Variants of a minibinder against Drosophila protein slowmo

The surface we want to cover on protein slowmo, from Drosophila melanogaster, runs along a largely hydrophobic helix, across neighbouring loops rich in aromatic residues, and onto a set of strands. Our binder has 82 residues, arranged as four helices and a short tail.

The target sequence is: MKIWTSEHIFNHPWETVTQAAWRKYPNPMTPSIIGTDVVERRVVDGVLHTHRLVQSKWYFPKWTHALIGTAKTCFASERSTVDPERKQMVLKTNNLTFCRNISVDEVLYYEPHPSDASKTLLKQEATVTVFGVPLSHYMEDLLTSTISTNAGKGRQGLEWVIGLINTEVKGIARGTDELLHNTRRSIDEVTESARKSMDEISAQAAKAAKAMHIT

The starting binder is: MTDDELARRMLRYIRRSEESRRQRAEFFEAVLEIFGNDEELREALEELLRMLDEGEDLDERLFVRMIRLLRRQMRRIFGFNF

Structure prediction before any mutation:
């Protein structure tokens, strides 16, 4: 088991970075990622939870595609939370493919920079485990070195998406307002439903207490 | 540490012990099973396995090339989270 950690500062506000992270695929820095699928999305206590499956294309040289017909695909699970009140986004990923021999688990924390709210602090941690293979520690070193090398490309991919957002929209406020609005609307709907349920429970309890009262 | 430095360190470990001969074969076979869809990597691994089967010493240049190709595949599959 090997642990890799890294920190990075984006010169963009948290709202912009979190919007970009949601739209991060496809991008030219990660050409092997070909799709995502939202498996589940829900709001719990004002926090947006999303589960995505991330699909990547396993590389074949172009000339072999004609011989075999299809490239193989790989899957990873991404579970994320967006807490607009705390201004925290957390992403947790794990590979679904190769999990008999290789486990790569990552956690990413996105928060406003503590000394400059116009910037975003990213903290990353990757845990790499190789098992059931001889020389597993060397394989873990190779994977960890790969993660370290690729971290810059992933951050460049996020910067590219931020550039698109800034170009598409005459202000990041519109995208942020939509995210916050949709989250607030979802919270309001759940809160109203819970209030109605509590009112019904209270009425039933009062009725039962009255029926039981003898003195 | 570079890929070449790591590869040479792995090769020195593999060369030092009779116990590592079995580990060498199992390692190459595992890598071939997991990543053998890449033709260049497959060819390098099959030649390394042939050298082991015939009792030949593992060629350092071929082993280093195998590690570079393995790292290339790992870069396409892992480490793009952001």
């Amino acid at each position: 088991m090997k642990i890799w950690t890294s920190e990075h500062i984006f010169n963009h506000p948290w709202e912009t970075v979190t919007q970009a992270a949601w739209r991060k695929y496809p991008n030219p820095m990660t050409p092997s990622i070909i799709g995502t699928d939202v498996v589940e999305r829900r709001v719990v206590d004002g926090v947006l939870h999303t589960h995505r499956l991330v699909q990547s294309k396993w590389y074949f040289p172009k000339w072999t595609h004609a011989l075999i017909g299809t490239a193989k695909t790989c899957f990873a699970s991404e579970r994320s939370t967006v807490d607009p009140e705390r201004k925290q986004m957390v992403l947790k990923t794990n590979n679904l493919t190769f999990c008999r021999n290789i486990s790569v688990d990552e956690v990413l924390y996105y928060e406003p920079h503590p000394s400059d709210a116009s910037k975003t602090l990213l903290k990353q941690e990757a845990t790499v485990t190789v098992f059931g293979v001889p020389l597993s520690h060397y394989m873990e070193d190779l994977l960890t070195s790969t993660i370290s090398t690729n971290a810059g490309k992933g951050r460049q991919g996020l910067e590219w998406v931020i550039g698109l957002i800034n170009t598409e929209v005459k202000g990041i406020a519109r995208g942020t307002d939509e995210l916050l609005h949709n989250t607030r609307r979802s919270i309001d709907e759940v809160t109203e439903s819970a209030r109605k349920s509590m009112d019904e429970i209270s009425a039933q309890a009062a009725k039962a207490a009255k029926a039981m009262h003898i003195t | 540490m570079t890929d070449d430095e790591l590869a040479r360190r792995m090769l020195r470990y593999i060369r030092r012990s009779e116990e590592s001969r079995r580990q060498r074969a199992e390692f190459f076979e595992a890598v071939l099973e997991i990543f053998g869809n890449d033709e260049e990597l497959r060819e390098a691994l099959e030649e390394l396995l042939r050298m082991l089967d015939e009792g030949e010493d593992l060629d350092e240049r071929l082993f280093v090339r195998m590690i570079r190709l393995l790292r290339r595949q790992m870069r396409r599959i892992f480490g793009f989270n952001f």

All structures and changes in binding here are computed predictions, with nothing measured at the bench. We compare each variant with the reference, the best design so far. Edited residues always belong to the binder, and the partners they touch to the target.

We begin in the tail with Gly79 to Asn. The glycine only grazes target Glu106, Ile147, Asn150 and Ala151. The edit is predicted to be harmless but no help, so the start remains the reference. The asparagine rests against target Thr30, a contact that apparently adds little.

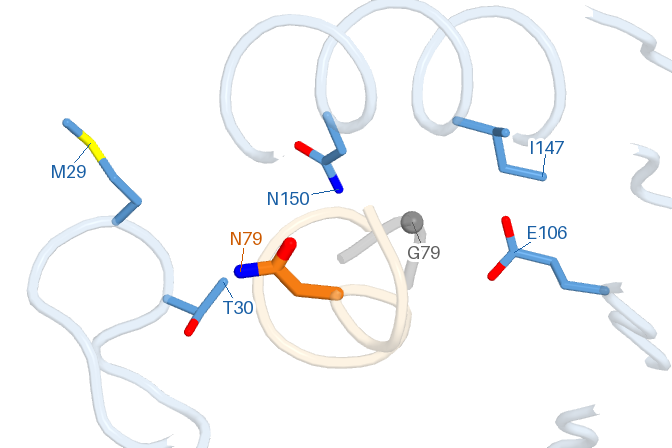
Gly79 to Asn, with the old side chain in gray, the new one in orange, and target residues including Thr30, Glu106 and Asn150 in blue. Only one of the repeated predictions is pictured each time, with dashes for its possible hydrogen bonds; the text goes by what most predictions agree on, which may be fewer bonds.

Now take the same lightly engaged residue and try Gly79 to Ser. The modelled interaction stays about level, and glycine remains. Serine hydrogen-bonds to target Ser32 and touches Ile33, but binder Phe78 loses its backbone hydrogen bond to target Asn150, so this may be an even trade.

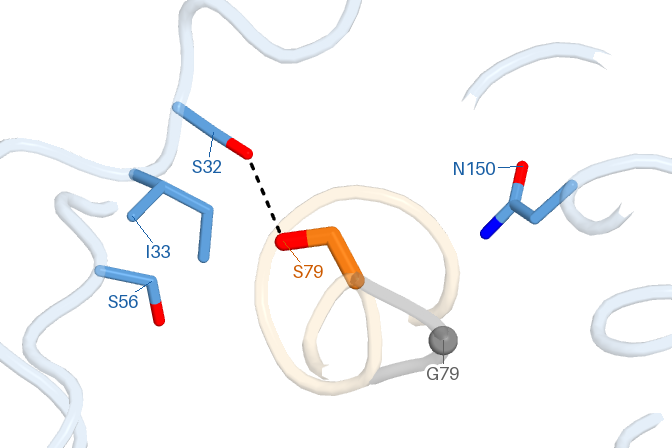
Gly79 to Ser near target Ser32 and Ile33, with the old binder laid onto the new pose.

Next come Leu6 to Arg and Ala30 to Trp. Leu6, in helix 1, lies against target Tyr138, Asp141 and Leu142, while Ala30, in helix 2, touches Val133. The pair is expected to help, and becomes the reference. Arg6 keeps Leu142 and hydrogen-bonds to Ser145. Trp30 spreads over target Asn101, Ile102, Val133 and Met139, with a hydrogen bond to Asn101. The indole plausibly fills a mostly hydrophobic space that alanine cannot span, though we cannot divide the credit between the edits.

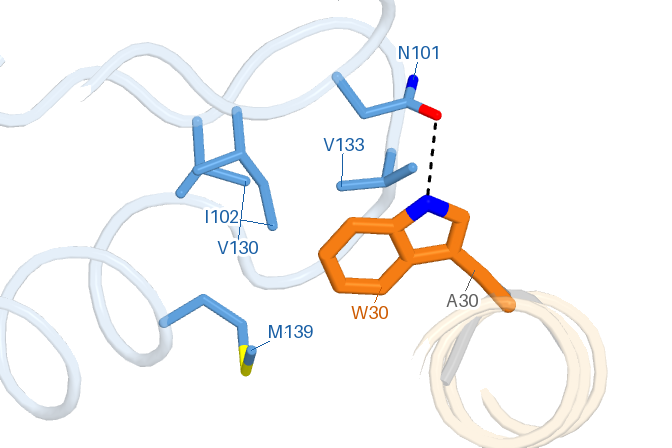
Ala30 to Trp among target Asn101, Ile102, Val133 and Met139.

Consider Trp30 to Asn with Gln73 to Val. The tryptophan holds the patch just described, and Gln73, in helix 4, touches target Trp58. The modelled interaction gets far weaker, and neither edit is kept. The binder can no longer be placed reliably, so we cannot read new contacts. Losing the large ring is a likely cause, but valine, which suits helices poorly, may contribute.

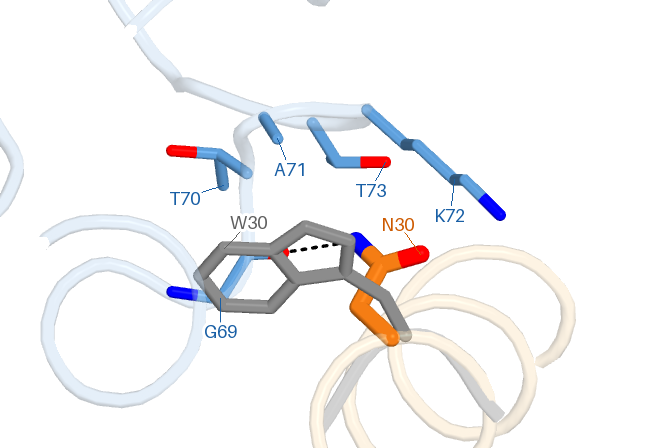
Trp30 to Asn with target residues Gly69 through Thr73, the old binder laid onto the new pose.

Another variant combines Asn37 to Asp with Gln73 to Arg. Asn37, in the loop after helix 2, touches target Trp58, Phe60 and Lys72, and Gln73 also meets Trp58. This is predicted to be harmful, with some doubt, and we set it aside. Asp37 touches Phe60 and Thr70, and Arg73 stays on Trp58. Helix 4 loses hydrogen bonds to target Ser32 and the backbone of Ser145, so the new charges may disturb its seating.

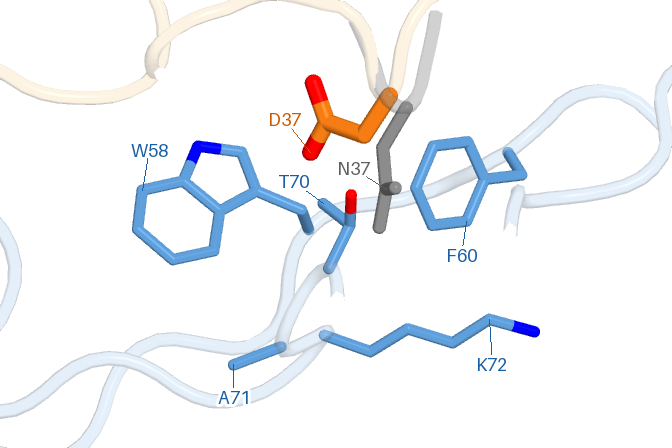
Asn37 to Asp beside target Trp58, Phe60, Thr70 and Lys72.

We return to Gly79 to Ser, now in a reference where the glycine just brushes target Asn150. Predicted binding hardly moves, and the reference stands. The hydrogen bond to target Ser32 reappears while binder Arg76 loses its own to that residue, which suggests one bond simply replaces another.

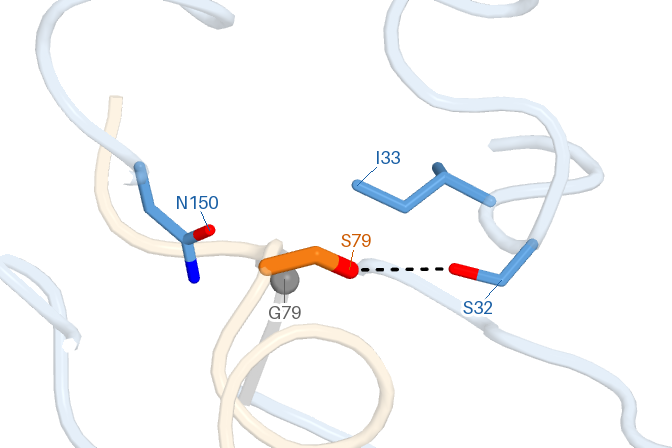
Gly79 to Ser with target Ser32, Ile33 and Asn150.

In helix 2 we try Arg24 to Ala, where the arginine has no consistent partner on the target. The modelled interaction gets far stronger, and this edit is carried forward. Alanine makes only glancing contact with target Leu135, so the contacts do not explain the gain. Perhaps it steadies the helix, or removes a long charged side chain from the edge of a hydrophobic patch.

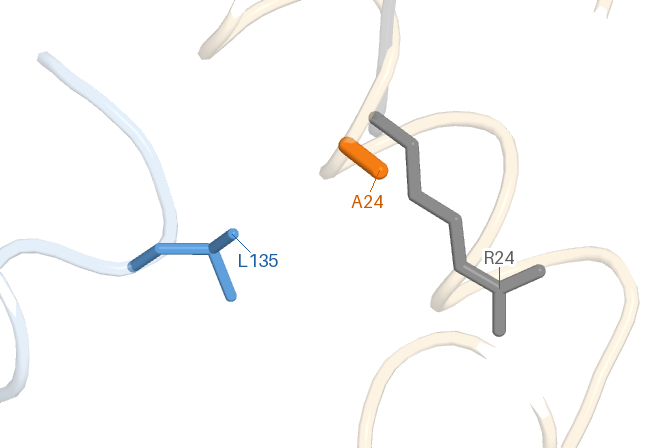
Arg24 to Ala near target Leu135.

Now we pair Asn37 to Asp with Phe82 to Tyr. Here Asn37 touches target Trp58 and Tyr59, and Phe82 sits among Lys24, Tyr25, Gly154 and Leu158. The pair is expected to make little difference, and is not kept. Asp37 forms a salt bridge with target Lys72. Tyr82 retains the backbone hydrogen bond to Lys24 but shifts toward Thr30 and Asn150, which binder Phe80 gives up. The tail seems mostly to redistribute its contacts.

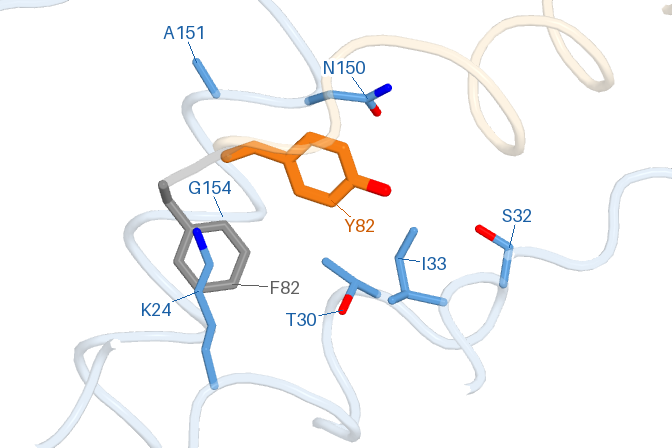
Phe82 to Tyr among target Lys24, Thr30, Ile33, Asn150 and Gly154.

What about Met74 to Phe? This helix 4 methionine lies on target Met139, Leu142 and Leu143. The prediction is neutral, so methionine stays. The ring keeps those partners and adds Thr146, suggesting that either hydrophobic side chain serves this patch.

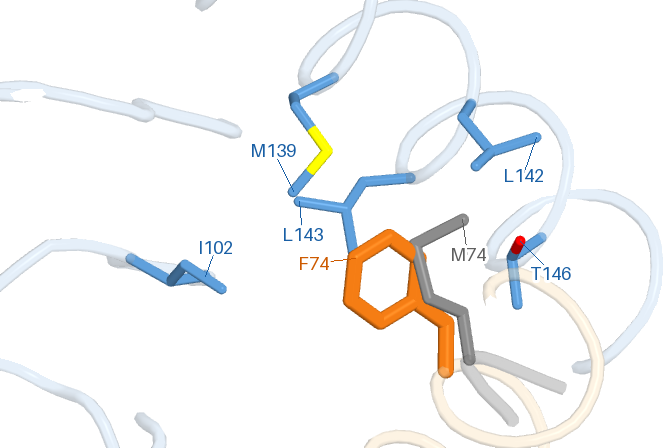
Met74 to Phe against target Met139, Leu142, Leu143 and Thr146.

The next variant carries Arg6 to Asn and Arg76 to Leu. Arg6 touches target Leu142, and Arg76 hydrogen-bonds through its backbone to Ser32. Modelled binding is much the same, leaving the reference in place. Both contacts survive, and Leu76 also leans on Ser32 and Tyr59. A backbone bond needs no particular side chain, which may explain the tolerance at position 76.

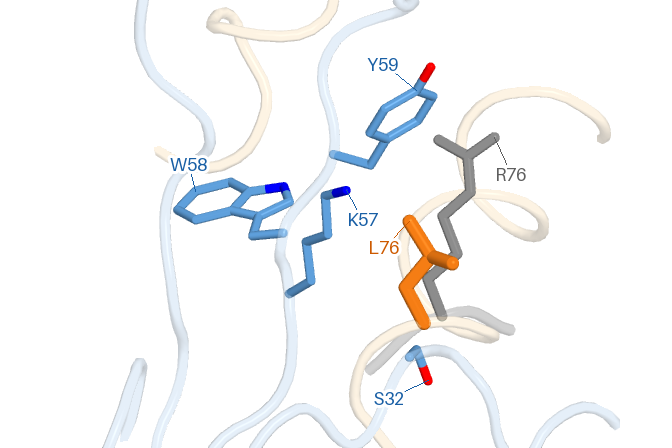
Arg76 to Leu beside target Ser32 and Tyr59.

Also in helix 4 is Arg71 to Leu. The arginine hydrogen-bonds to target Ser145 and Thr146. This edit is predicted to be slightly helpful, and it joins the reference. Leucine gives up those bonds and settles on target Leu142, while binder Asp3 picks up a hydrogen bond to Ser145. Extending the hydrophobic contact may be worth a little more than polar bonds that compete with water.

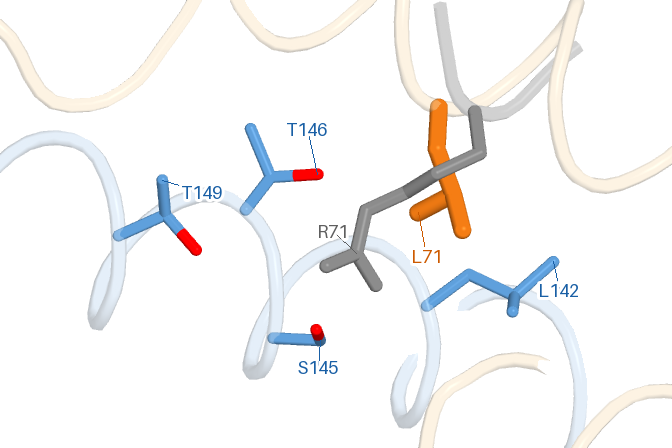
Arg71 to Leu with target Leu142, Ser145 and Thr146.

Back in the tail, we try Gly79 to Tyr, with the glycine again skimming target Glu106, Ile147, Asn150 and Ala151. It is expected to hurt slightly, so we keep glycine. Tyrosine hydrogen-bonds to target Asn95 and reaches Phe98 and Val104, but binder Ile34 loses Phe98, and binder Arg6 loses Asp141 and Leu142. Making room for so large a ring may shift the rest of the binder.

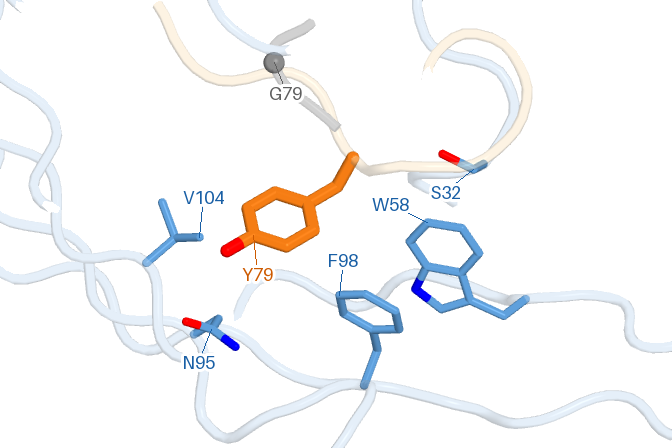
Gly79 to Tyr near target Asn95, Phe98 and Val104, with the old binder laid onto the new pose.

Tyr13 to Phe removes a hydroxyl from a helix 1 ring resting on target Leu135 and Tyr138. The modelled interaction holds steady, as does the reference. Phenylalanine meets the same residues, so the hydroxyl seems dispensable.

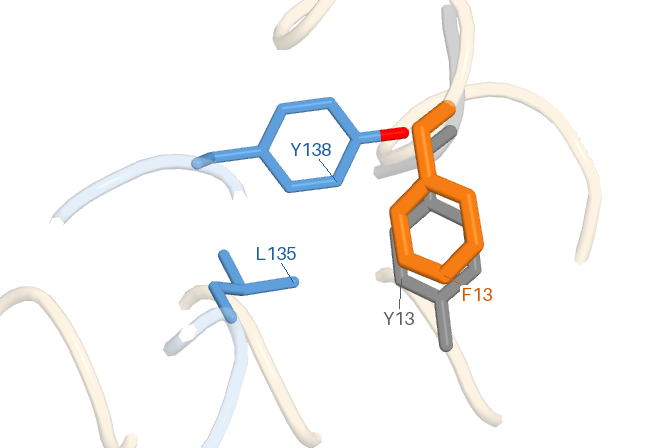
Tyr13 to Phe against target Leu135 and Tyr138.

With Phe80 to Val we shrink a tail residue that touches target Thr30, Ile33 and Asn150, and whose backbone hydrogen-bonds to Tyr25. The edit is predicted to be harmless, without a gain to carry forward. Valine retains Ile33 and the backbone bond, which may matter more here than the ring.

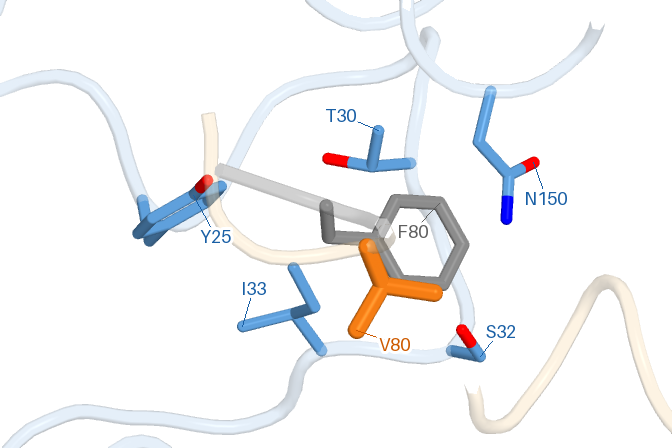
Phe80 to Val with target Tyr25, Thr30, Ile33 and Asn150.

Ile77 to Phe enlarges a helix 4 residue set among target Trp58, Cys74 and Phe98. No real change in binding is expected, and isoleucine stays. The ring keeps these partners and adds target Phe75 and Asn95. The site apparently has room, though isoleucine may already cover what matters.

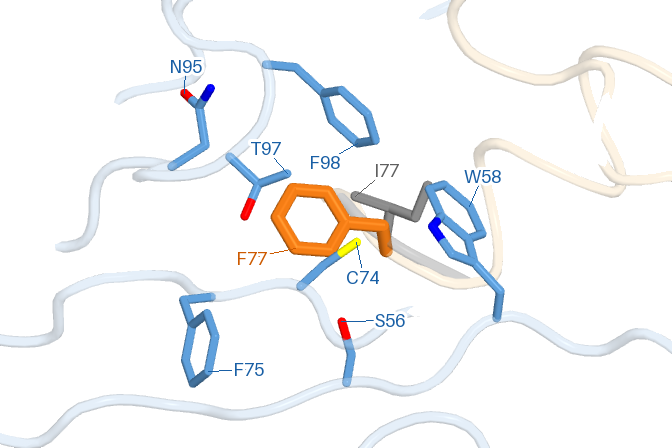
Ile77 to Phe among target Trp58, Cys74, Phe75, Asn95 and Phe98.

Now take Arg9 to Leu with Ile34 to Leu. Arg9 lies on target Tyr138 and forms a salt bridge with Asp141, while Ile34 touches Phe98. Together they are predicted to be neutral, and neither is adopted. Leu9 loses the bridge and scarcely reaches Tyr138, whereas Leu34 keeps Phe98. A new salt bridge from binder Glu33 to target Arg100 may compensate.

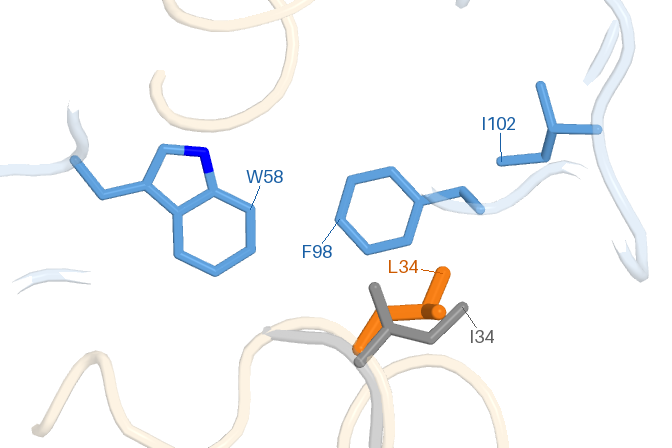
Ile34 to Leu near target Trp58, Phe98 and Ile102.

Ile34 to Glu and Asn37 to Asp put acids in place of residues touching target Phe98 and, for Asn37, Trp58, Phe60 and Lys72. The modelled interaction is about as strong as before, so the reference holds. Glu34 meets target Cys99 and makes a backbone hydrogen bond to Lys72, and Asp37 keeps Phe60. Binder Phe35 takes over the contact with Phe98, possibly covering for the isoleucine.

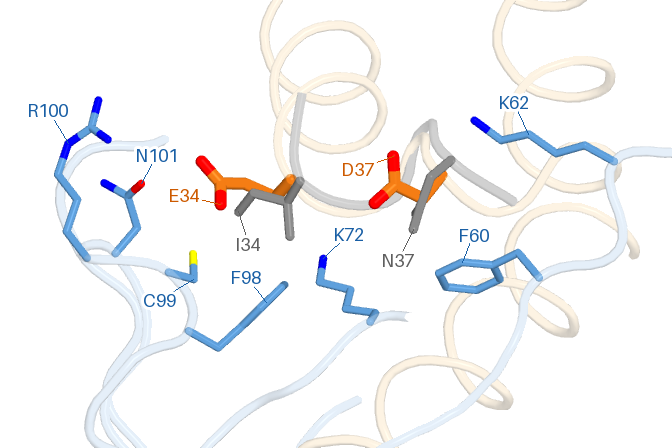
Ile34 to Glu and Asn37 to Asp with target Phe60, Lys72, Phe98 and Cys99.

Asn81 to Tyr alters a tail residue that hydrogen-bonds to target Thr93 and touches Glu106 and Leu108. It is expected neither to help nor to hurt, and asparagine remains. Tyrosine lies along the strands, hydrogen-bonding to Asn95 and the backbone of Val104. Meanwhile binder Phe78 loses target Asn95 and Phe98, so the gains may come at a neighbour's expense.

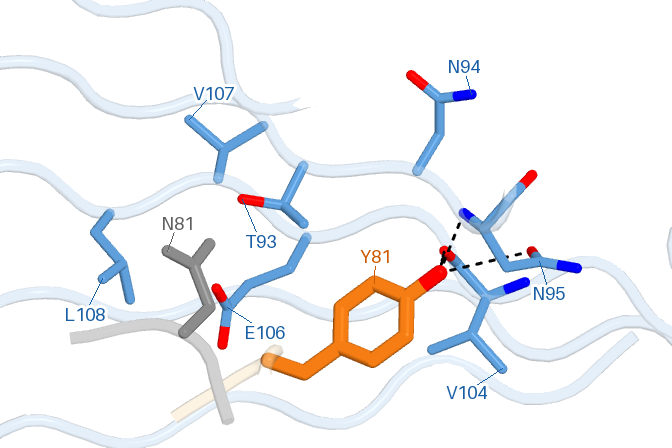
Asn81 to Tyr along target Thr93, Asn95, Val104 and Glu106.

We revisit Met74 to Phe with Leu71 now nearby in the binder. The methionine touches target Met139, Leu142, Leu143 and Thr146. Predicted binding is again about unchanged, and the edit is not kept. This time the ring meets only Leu143 and Thr146, and an aromatic group still seems to offer no advantage.

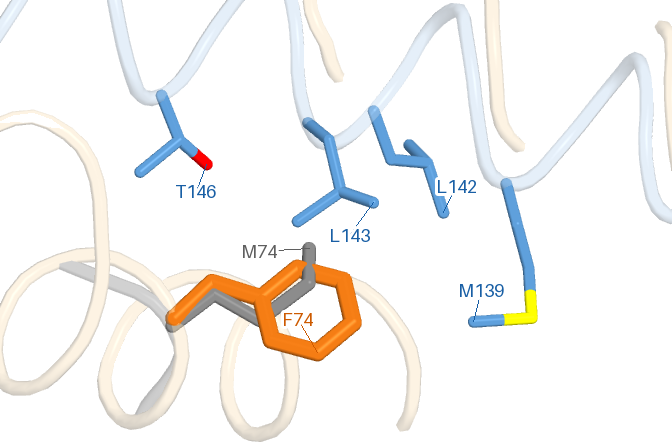
Met74 to Phe beside target Met139, Leu142, Leu143 and Thr146.

The best design overall carries Leu6 to Arg, Arg24 to Ala, Ala30 to Trp and Arg71 to Leu. Its interface is confidently modelled, and its predicted interaction is far stronger than that of the start.

Its sequence is: MTDDERARRMLRYIRRSEESRRQAAEFFEWVLEIFGNDEELREALEELLRMLDEGEDLDERLFVRMIRLLLRQMRRIFGFNF

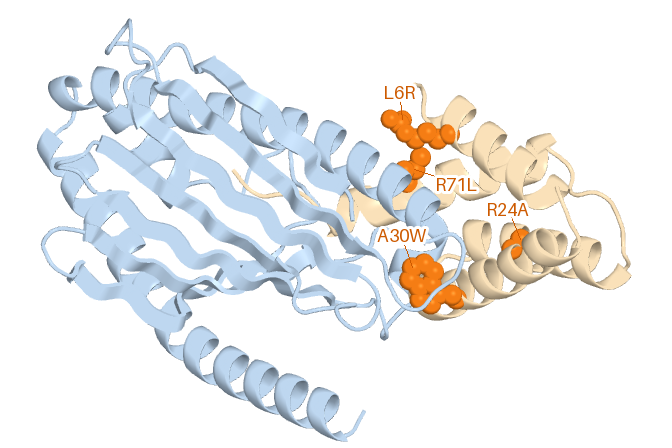
The whole final complex, with the target in pale blue, the binder in pale orange, and side chains that differ from the start as orange spheres.

So what does this target want from a binder? The predictions favor hydrophobic cover from target Leu135 to Leu143, supplied by binder Met10, Tyr13, Ile14, Phe27, Ile67, Leu70 and Met74, with leucine slightly preferred to arginine at 71. They favor alanine over arginine at 24 by a wide margin, and tryptophan at 30, although that position only ever changes alongside another. Binder Ile77 and Phe78 bring hydrophobic bulk to the region around target Phe98, while the tail's backbone hydrogen-bonds to target Lys24, Tyr25 and Asn150.

Phenylalanine is tolerated at binder positions 13, 74 and 77, as is valine at 80, but extra contacts alone often bring no predicted gain. The predictions favor keeping position 79 small, as glycine, serine or asparagine, and avoiding tyrosine there. They weigh heavily against combining Asn30 with Val73 in the binder, and probably against Asp37 with Arg73.